Designing an antibody Fv against an ArnR1-like winged helix-turn-helix protein

The target is an ArnR1-like winged helix-turn-helix domain-containing protein from unclassified Nitrososphaerota.

Target sequence: MQAGKLDIVAAILQSCSSPAGSSKKELRSKTNIGIKQLNELLKMMEAKNLISKSAPDSGRDRITLKITERGIKFLVMYDAVKMKYLTASSST

Starting heavy and light chains, each numbered sequentially: VH: QVQLQQSGPEDVKPGASVKISCKASGYSVTSKDYYWNWVKQSPGKGLEWLAHIEHKGITDYNPSLKSRATLTVDKSSSTVYLELRSLTSEDSSVYYCARAYVPSGYSYLDYWGQGTTVTVSS VL: DIVMTQTPSSLPVSLGDQASISCRSSQSLNFNPSLKYLEWYLQKPGQSPKLLIYKASNRASGVPDRFSGSGSGTDFTLKISRVEAEDLGIYYCFQSLGLVATFGAGTKLELK

Here is the predicted structure of the unmutated complex.
């Protein structure tokens, strides 16, 4: 079953929520989607202020992606919907 | 030193609109590190978060006020505005602007304006 | 919406006393185990609110170390180890994890 667009966005946001953020290489590995699709999603997510680019630290050119406050609120709502309606209750 | 200076008190009639300003000195209102918030304080009712606007102009509103409120930013004057429409006596309150520092995806209101009193009376 | 319940509503003290204020939320305020969306603000008479504590336990710049915050999940506490006159006012807890950010009703710290 192919993951839905919201599931992929949530996976990107989860990866970007670490203190160090995420690189595009890490996001490709985590989401297992094509680079063209990933680039389109990242552009949309940045435009909606769900993620932001982090400036390189001293001497590094690599750009990392970090979750924003709006991205965190997206994840909170996504997880709440998933917990309430889409997962098995109390089986563990 | 950074300060948030709000516009002066407003005395208006029911059904009117007001536009409250909040001028930020010492930093840019377009910085991605900050969100600009409005908070209402009614007599005897404490504090209520109303809305915020971020550096791209994206707004989020408390549903209780979304249809009657509009936040805007004037980049050239580093000023944030709250417009409240269709006022009733329940809108009589002190309105604060407040800056949220957000670079880690977490936010807290680190500087507050002095407040603007709005009085709605017939 | 996340409801924030503060107790007590009024806390009479003598200078030098320890004070403790409770804040309970209707939902967990942990985004993850280390990130807690709970702040404390103090509003002195005639002034705007000022930030005291962010992320449940971190003191804001310039806040004396007699203020400490603790808690996790739904239960949070602000403590003042030795109350001074400048600490009098109304304390508010605040959460911004929900879509609508909400304040507690406030606790008035006042002299006996």

All structures and effects on binding here are computed predictions, not measurements.

The first variant is heavy Y35F/E54Q. In the starting design, both original residues hydrogen-bond to target N49, and heavy Y35 also rests against target E69 and R70. Predicted affinity is lower than that of the start, which remains the current lead. The variant cannot be placed reliably on the target. Removing a hydroxyl and a negative charge together may weaken the hold around target N49, though neither substitution can be blamed alone.

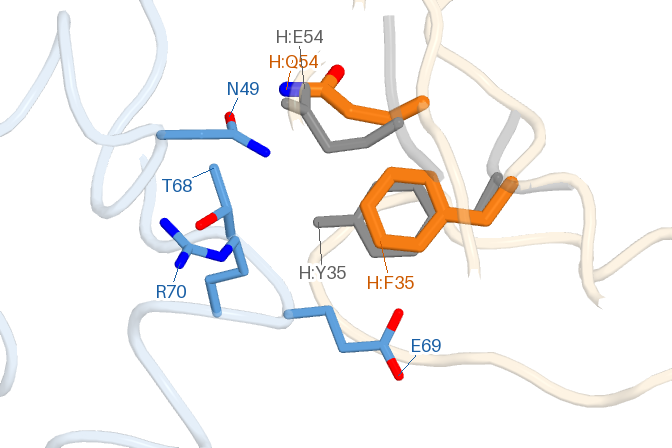
Heavy Y35F/E54Q near target N49, T68, E69 and R70, with old side chains gray, new ones orange and target residues blue. These views use one predicted model apiece and draw its polar contacts as dashes; only those that persist from model to model count as bonds in the text.

Next comes light Y37F/G98W. Light Y37 lies against target I72, and the backbone of light G98 hydrogen-bonds to target K73. In the computational screen, the pair is predicted to strengthen binding, and it becomes the current lead. Light F37 keeps the I72 contact, while light W98 spreads over target V76, M77 and A80. The backbone bond to target K73 now comes from light S96. A large indole covering nonpolar helix surface is a plausible source of the gain, although the phenylalanine may contribute.

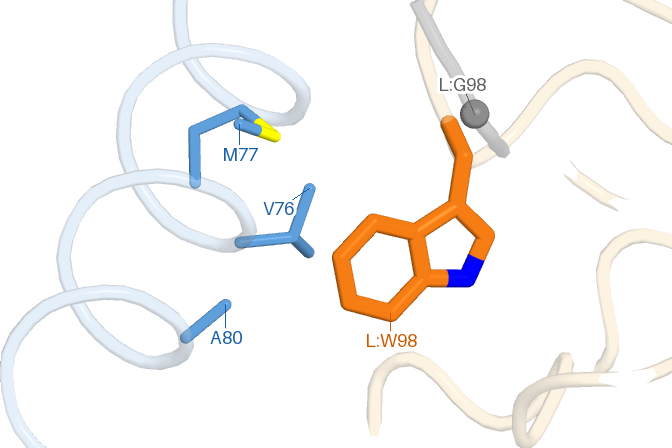
Light G98W with target V76, M77 and A80.

Heavy Y106W is combined with light S96G. The tyrosine only grazes target I72, and the serine supplies that backbone bond to target K73. Under this variant, interaction with the target is expected to be disfavored. Heavy W106 reaches target I67 and I72, but the bond to K73 disappears, as does the contact light L99 made with it. Glycine still has the backbone atoms needed for the bond, so the loss suggests a shifted or more flexible loop.

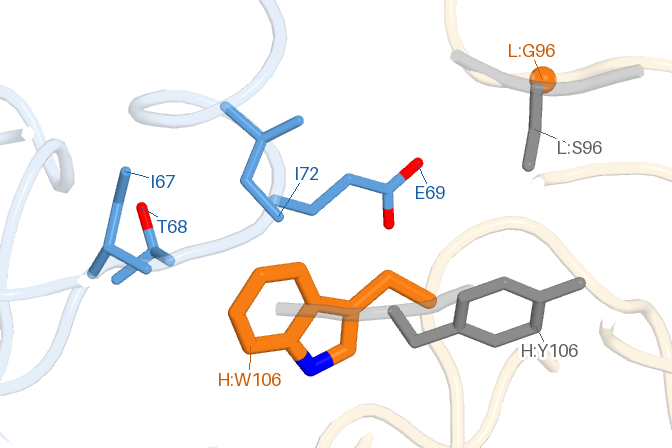
Heavy Y106W and light S96G with target I67, T68, E69 and I72.

Heavy S104D/G105S alters neighbors in CDR-H3. Heavy S104 has no lasting target contact, and heavy G105 skims target I67, T68, E69 and I72. Applied to this binder, the pair yields a tighter predicted complex and is carried forward. Heavy D104 stays off the target, but heavy S105 hydrogen-bonds to the backbone of target I67. Elsewhere, heavy E54 gains a salt bridge to target R70, heavy K56 a bond to the target E46 backbone, and heavy S107 a backbone bond to target E69, while heavy Y35 and E54 lose some packing. Replacing glycine may steady the loop and reseat the heavy chain.

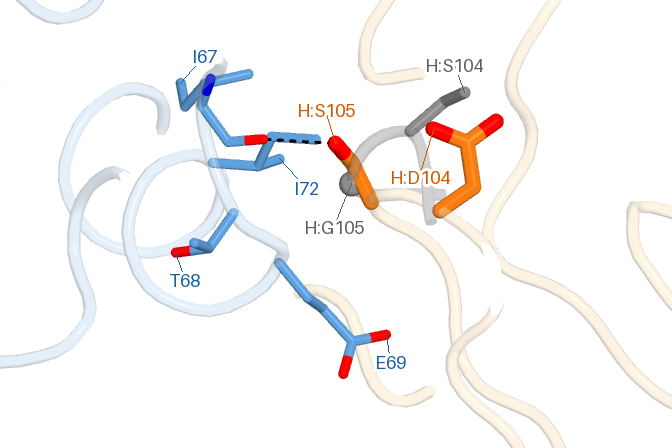
Heavy S104D/G105S with target I67, T68, E69 and I72.

Heavy S105Q with light F31T changes that new serine and a ring that covers target S17, I72, L75 and V76. Predicted affinity falls below the current lead's. Heavy Q105 preserves the bond to target I67 and adds contact with I72, while heavy Y35 switches its hydrogen bond from target N49 to E69. Light T31 reaches only target I72. Threonine is probably too small to cover this largely hydrophobic patch.

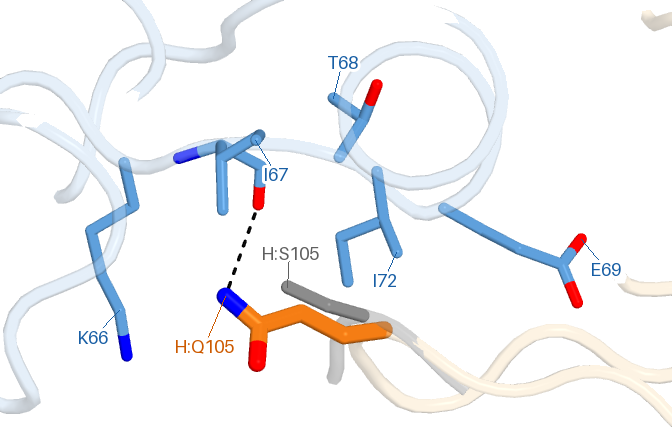
Heavy S105Q with target K66, I67, T68, E69 and I72.

Heavy S105A with light L97F removes the hydroxyl at the target I67 backbone and enlarges a leucine that sits against target V76. The screen predicts much weaker binding. Heavy A105 nestles against target I67, T68 and I72 without a hydrogen bond, and heavy Y35 loses its bond to target N49. Light F97 still meets only target V76. The extra bulk appears to buy nothing, and the lost polar contacts may add to the cost.

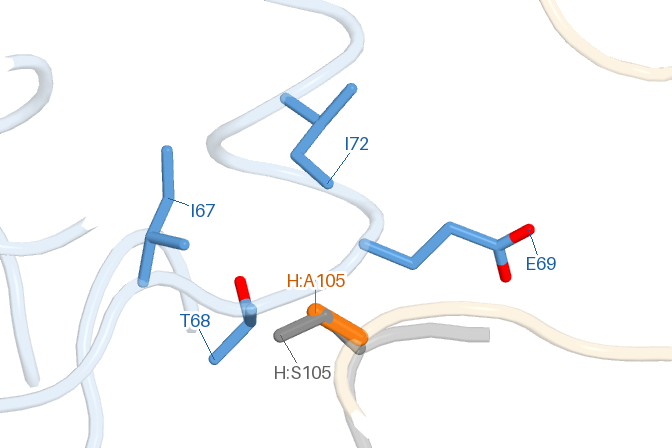
Heavy S105A with target I67, T68, E69 and I72.

Heavy E54M with light L97W replaces the glutamate that links target N49 and R70, along with the same leucine at target V76. Interaction is expected to be disfavored. Heavy M54 leans on target R70 but offers neither polar link, and heavy Y35 and K56 lose their bonds to target N49 and E46. Light W97 again touches only target V76. Some contacts form elsewhere, including light L99 with target M77, but they apparently cannot make up for the disrupted polar network.

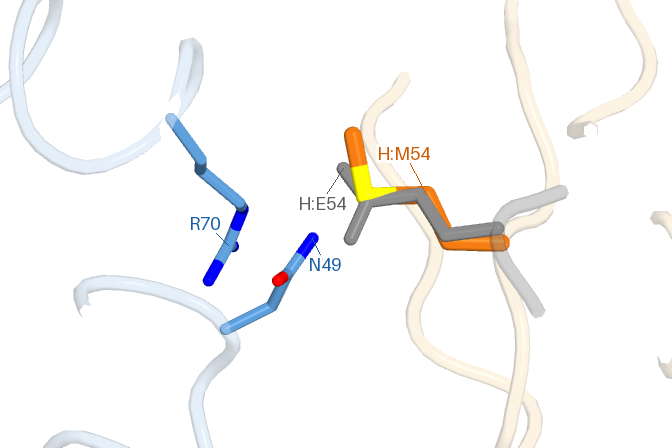
Heavy E54M with target N49 and R70.

Heavy Y35M/S105H with light F31L touches the bond to target N49, the bond to the target I67 backbone, and the ring over target I72 and its neighbors. This combination yields a far looser predicted binder. No dependable binding arrangement emerges, so there are no new contacts to interpret. Disturbing several separate parts of the interface at once may simply be too much.

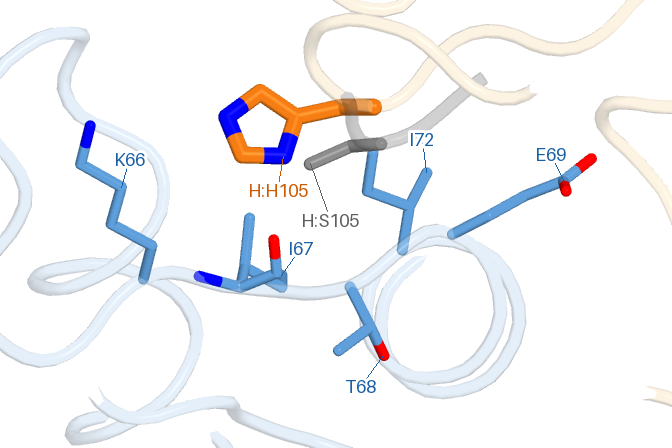
Heavy S105H with target K66, I67, T68, E69 and I72.

In heavy D60T/Y106R, the original aspartate forms a salt bridge with target R70, and the tyrosine brushes target E69. Predicted affinity is far lower than the current lead's, and the position of the Fv on the target is uncertain. Threonine cannot balance the charge of target R70, which is a likely cost. An arginine near target E69 might look attractive, but it does not rescue this variant.

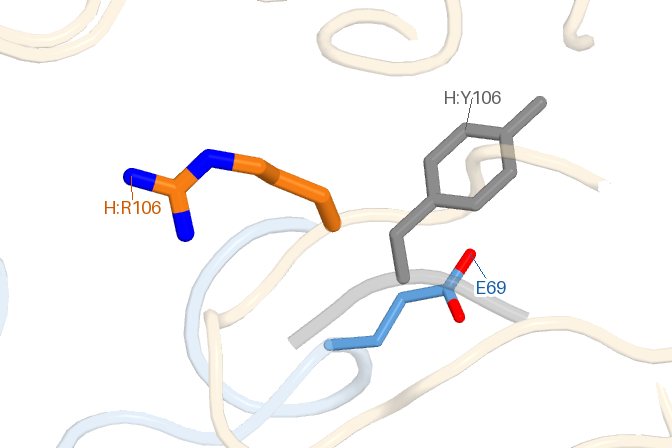
Heavy Y106R with target E69.

Heavy S107L is paired with light L97V. The serine hydrogen-bonds to target E69 through both its backbone and its side chain, and the leucine contacts target V76. Binding is predicted to weaken greatly, and no trustworthy complex is obtained. Leucine has no hydroxyl to offer the target's carboxylate, and the shorter valine may reach target V76 less well.

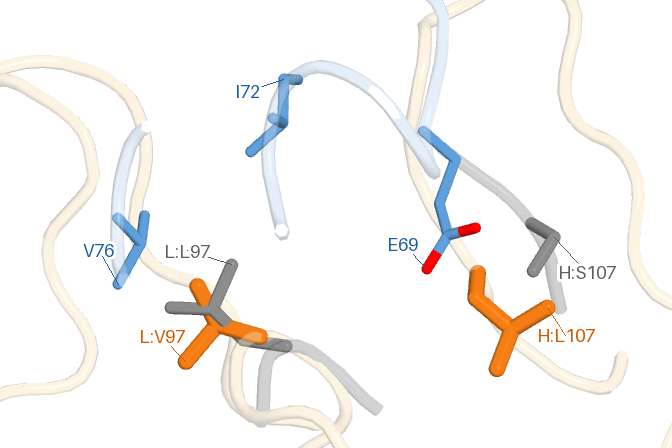
Heavy S107L and light L97V with target E69, I72 and V76.

Heavy S107N with light L97D puts polar side chains at those same contacts with target E69 and V76. Interaction is expected to be strongly disfavored, again without a reliable placement. Asparagine can donate hydrogen bonds but may not fit where serine does, and aspartate puts a charge beside a nonpolar valine. Either could explain the result.

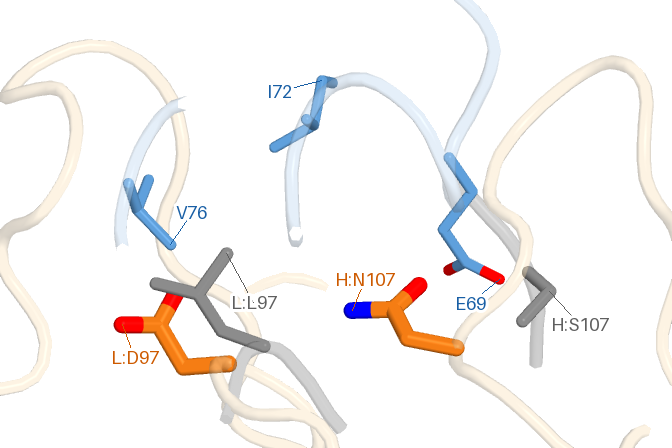
Heavy S107N and light L97D, overlaid on the earlier design's pose, with target E69, I72 and V76.

Heavy Y35H/Y106L comes with light F37Y, which restores the starting residue. In the current lead, heavy Y35 bonds to target N49, heavy Y106 brushes target E69, and light F37 lies against target E69 and I72. The set yields a much looser predicted binder. Heavy H35 and light Y37 only skim the target, and heavy L106 makes no steady contact. Heavy I58 also leaves target K48, and heavy S107 loses its backbone bond to target E69. The loosening is widespread and hard to assign to one substitution.

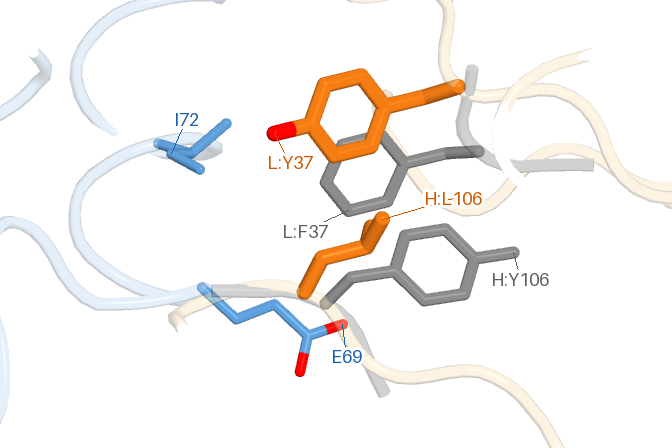
Light F37Y and heavy Y106L with target E69 and I72.

Heavy E54D/G57L shortens the acid that contacts target N49 and R70 and replaces a glycine with no steady target contact. Predicted affinity is higher, making this the current lead. Heavy D54 keeps the bond to target N49 but gives up the salt bridge, and heavy L57 stays clear of the target. Heavy K56 trades its bond to the target E46 backbone for packing against N49. These contacts do not explain the gain, which might come from a better CDR-H2 shape.

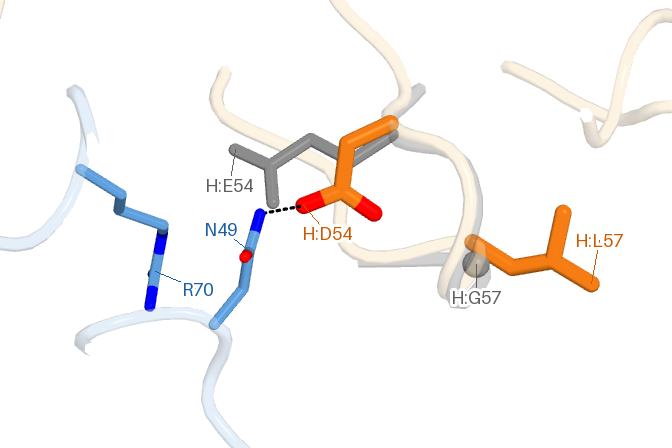
Heavy E54D/G57L with target N49 and R70.

Light F31L/W98F shrinks two aromatic residues, the first covering target S17, I72, L75 and V76, the second target V76, M77 and A80. The screen predicts much weaker binding. Light L31 retains only target I72, and light F98 packs only against target V76. Light F98 and S96 form backbone bonds to target K73, while heavy S107 loses its own to target E69. Both replacements are hydrophobic, so size and shape probably matter as much as greasiness here.

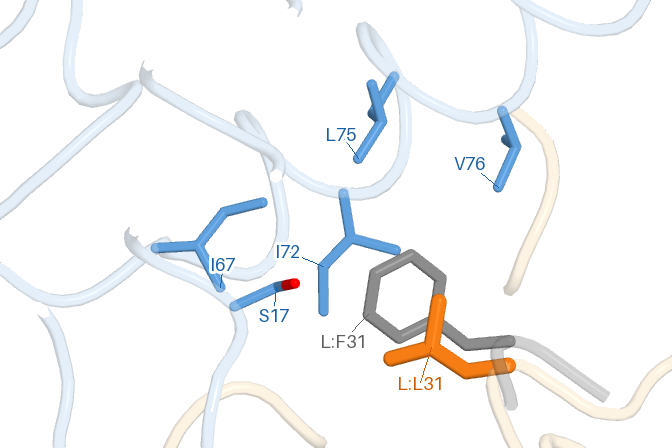
Light F31L with target S17, I67, I72, L75 and V76.

Heavy S105I with light L97E replaces the serine that bonds to and rests against target I67, and the leucine at target V76. Interaction is expected to be disfavored. Heavy I105 contacts target I67 and I72 without a hydrogen bond. Light E97 still reaches target V76, but its carboxylate is likely a poor match for that surface.

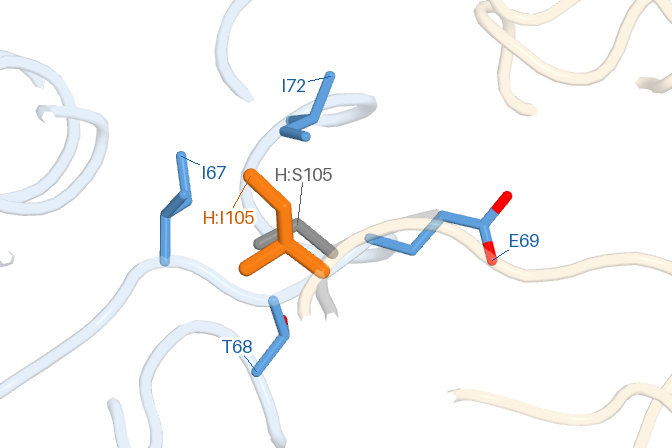
Heavy S105I with target I67, T68, E69 and I72.

Heavy D54R/Y106F reverses the charge of the residue bonded to target N49 and removes the hydroxyl from the ring grazing target E69. The pair yields a looser predicted binder. Heavy F106 behaves much like the tyrosine. Heavy R54 forms a salt bridge with target E69 but sits close to the positive target R70 and K73, and heavy D54's contact with target N49 is lost along with those of heavy Y35 and K56. Repulsion and the abandoned asparagine probably outweigh the new ion pair.

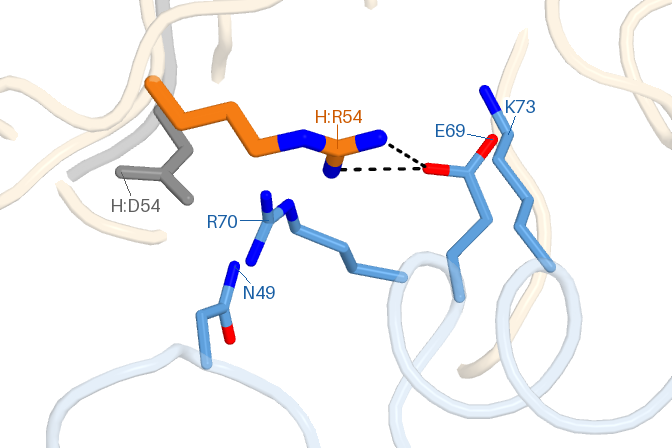
Heavy D54R with target N49, E69, R70 and K73.

Heavy D60K/S105G changes the salt-bridge partner of target R70 and the serine at target I67. Predicted affinity is far lower than the current lead's, with no convincing arrangement of the complex. Lysine would bring like charge toward target R70, and glycine may loosen CDR-H3. Together with heavy D60T, this suggests that the aspartate matters, although neither variant changes it alone.

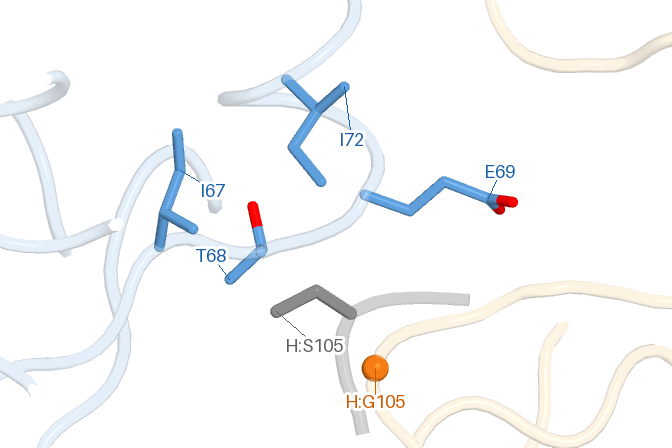
Heavy S105G, overlaid on the earlier design's pose, with target I67, T68, E69 and I72.

Heavy Y35S/S105N is joined by light S96H. Heavy Y35 bonds to target N49, heavy S105 bonds to the target I67 backbone, and light S96 now only grazes target E69 and K73. The screen predicts stronger binding, and all the substitutions are kept. Heavy S35 has no steady target contact, heavy N105 settles against target T68 and I72, and light H96 hydrogen-bonds to target E69. The histidine's bond is a plausible benefit, though it is not isolated. The old hydrogen bonds from heavy 35 and 105 are dispensable in this setting, so their loss is at best a partial explanation for earlier results.

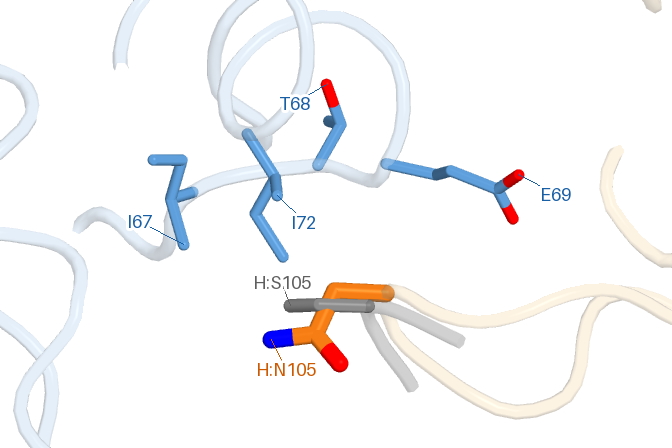
Heavy S105N with target I67, T68, E69 and I72.

This variant is the best overall, with a confidently modeled interface and predicted binding far better than the start. It carries heavy Y35S/E54D/G57L/S104D/G105N and light Y37F/S96H/G98W.

Final sequences: VH: QVQLQQSGPEDVKPGASVKISCKASGYSVTSKDYSWNWVKQSPGKGLEWLAHIDHKLITDYNPSLKSRATLTVDKSSSTVYLELRSLTSEDSSVYYCARAYVPDNYSYLDYWGQGTTVTVSS VL: DIVMTQTPSSLPVSLGDQASISCRSSQSLNFNPSLKFLEWYLQKPGQSPKLLIYKASNRASGVPDRFSGSGSGTDFTLKISRVEAEDLGIYYCFQHLWLVATFGAGTKLELK

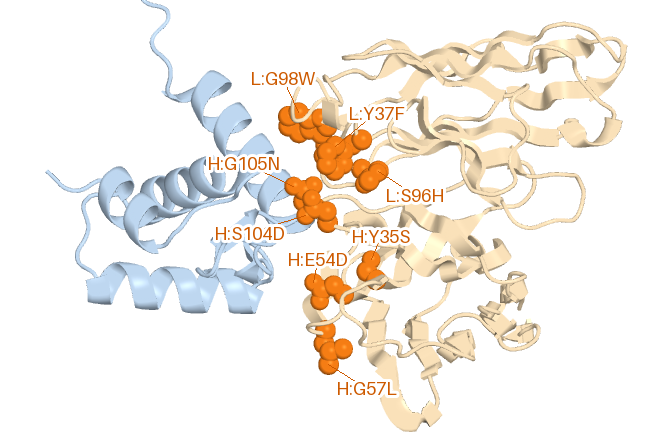
The final complex, with the target pale blue, the binder pale orange and side chains that differ from the start as orange spheres.

The predictions favor broad nonpolar coverage of the target helix from I72 to A80. Light F31 and W98 supply large rings, light F37 lies against target E69 and I72, and light L97 meets target V76. Every variant that shrinks light 31 or 98, or replaces light L97, fares worse, though always alongside other substitutions.

On the polar side, the predictions favor hydrogen-bond donors for target E69, here heavy S107 and light H96, and an acid at heavy 60 for target R70. Target N49 is served by a short acid at heavy 54, with heavy K56 and I58 packed alongside. Heavy 105 does best with serine or asparagine in the combinations tried. Avoid positive charge at heavy 54 or 60, a larger residue at heavy 107, and acids facing target V76.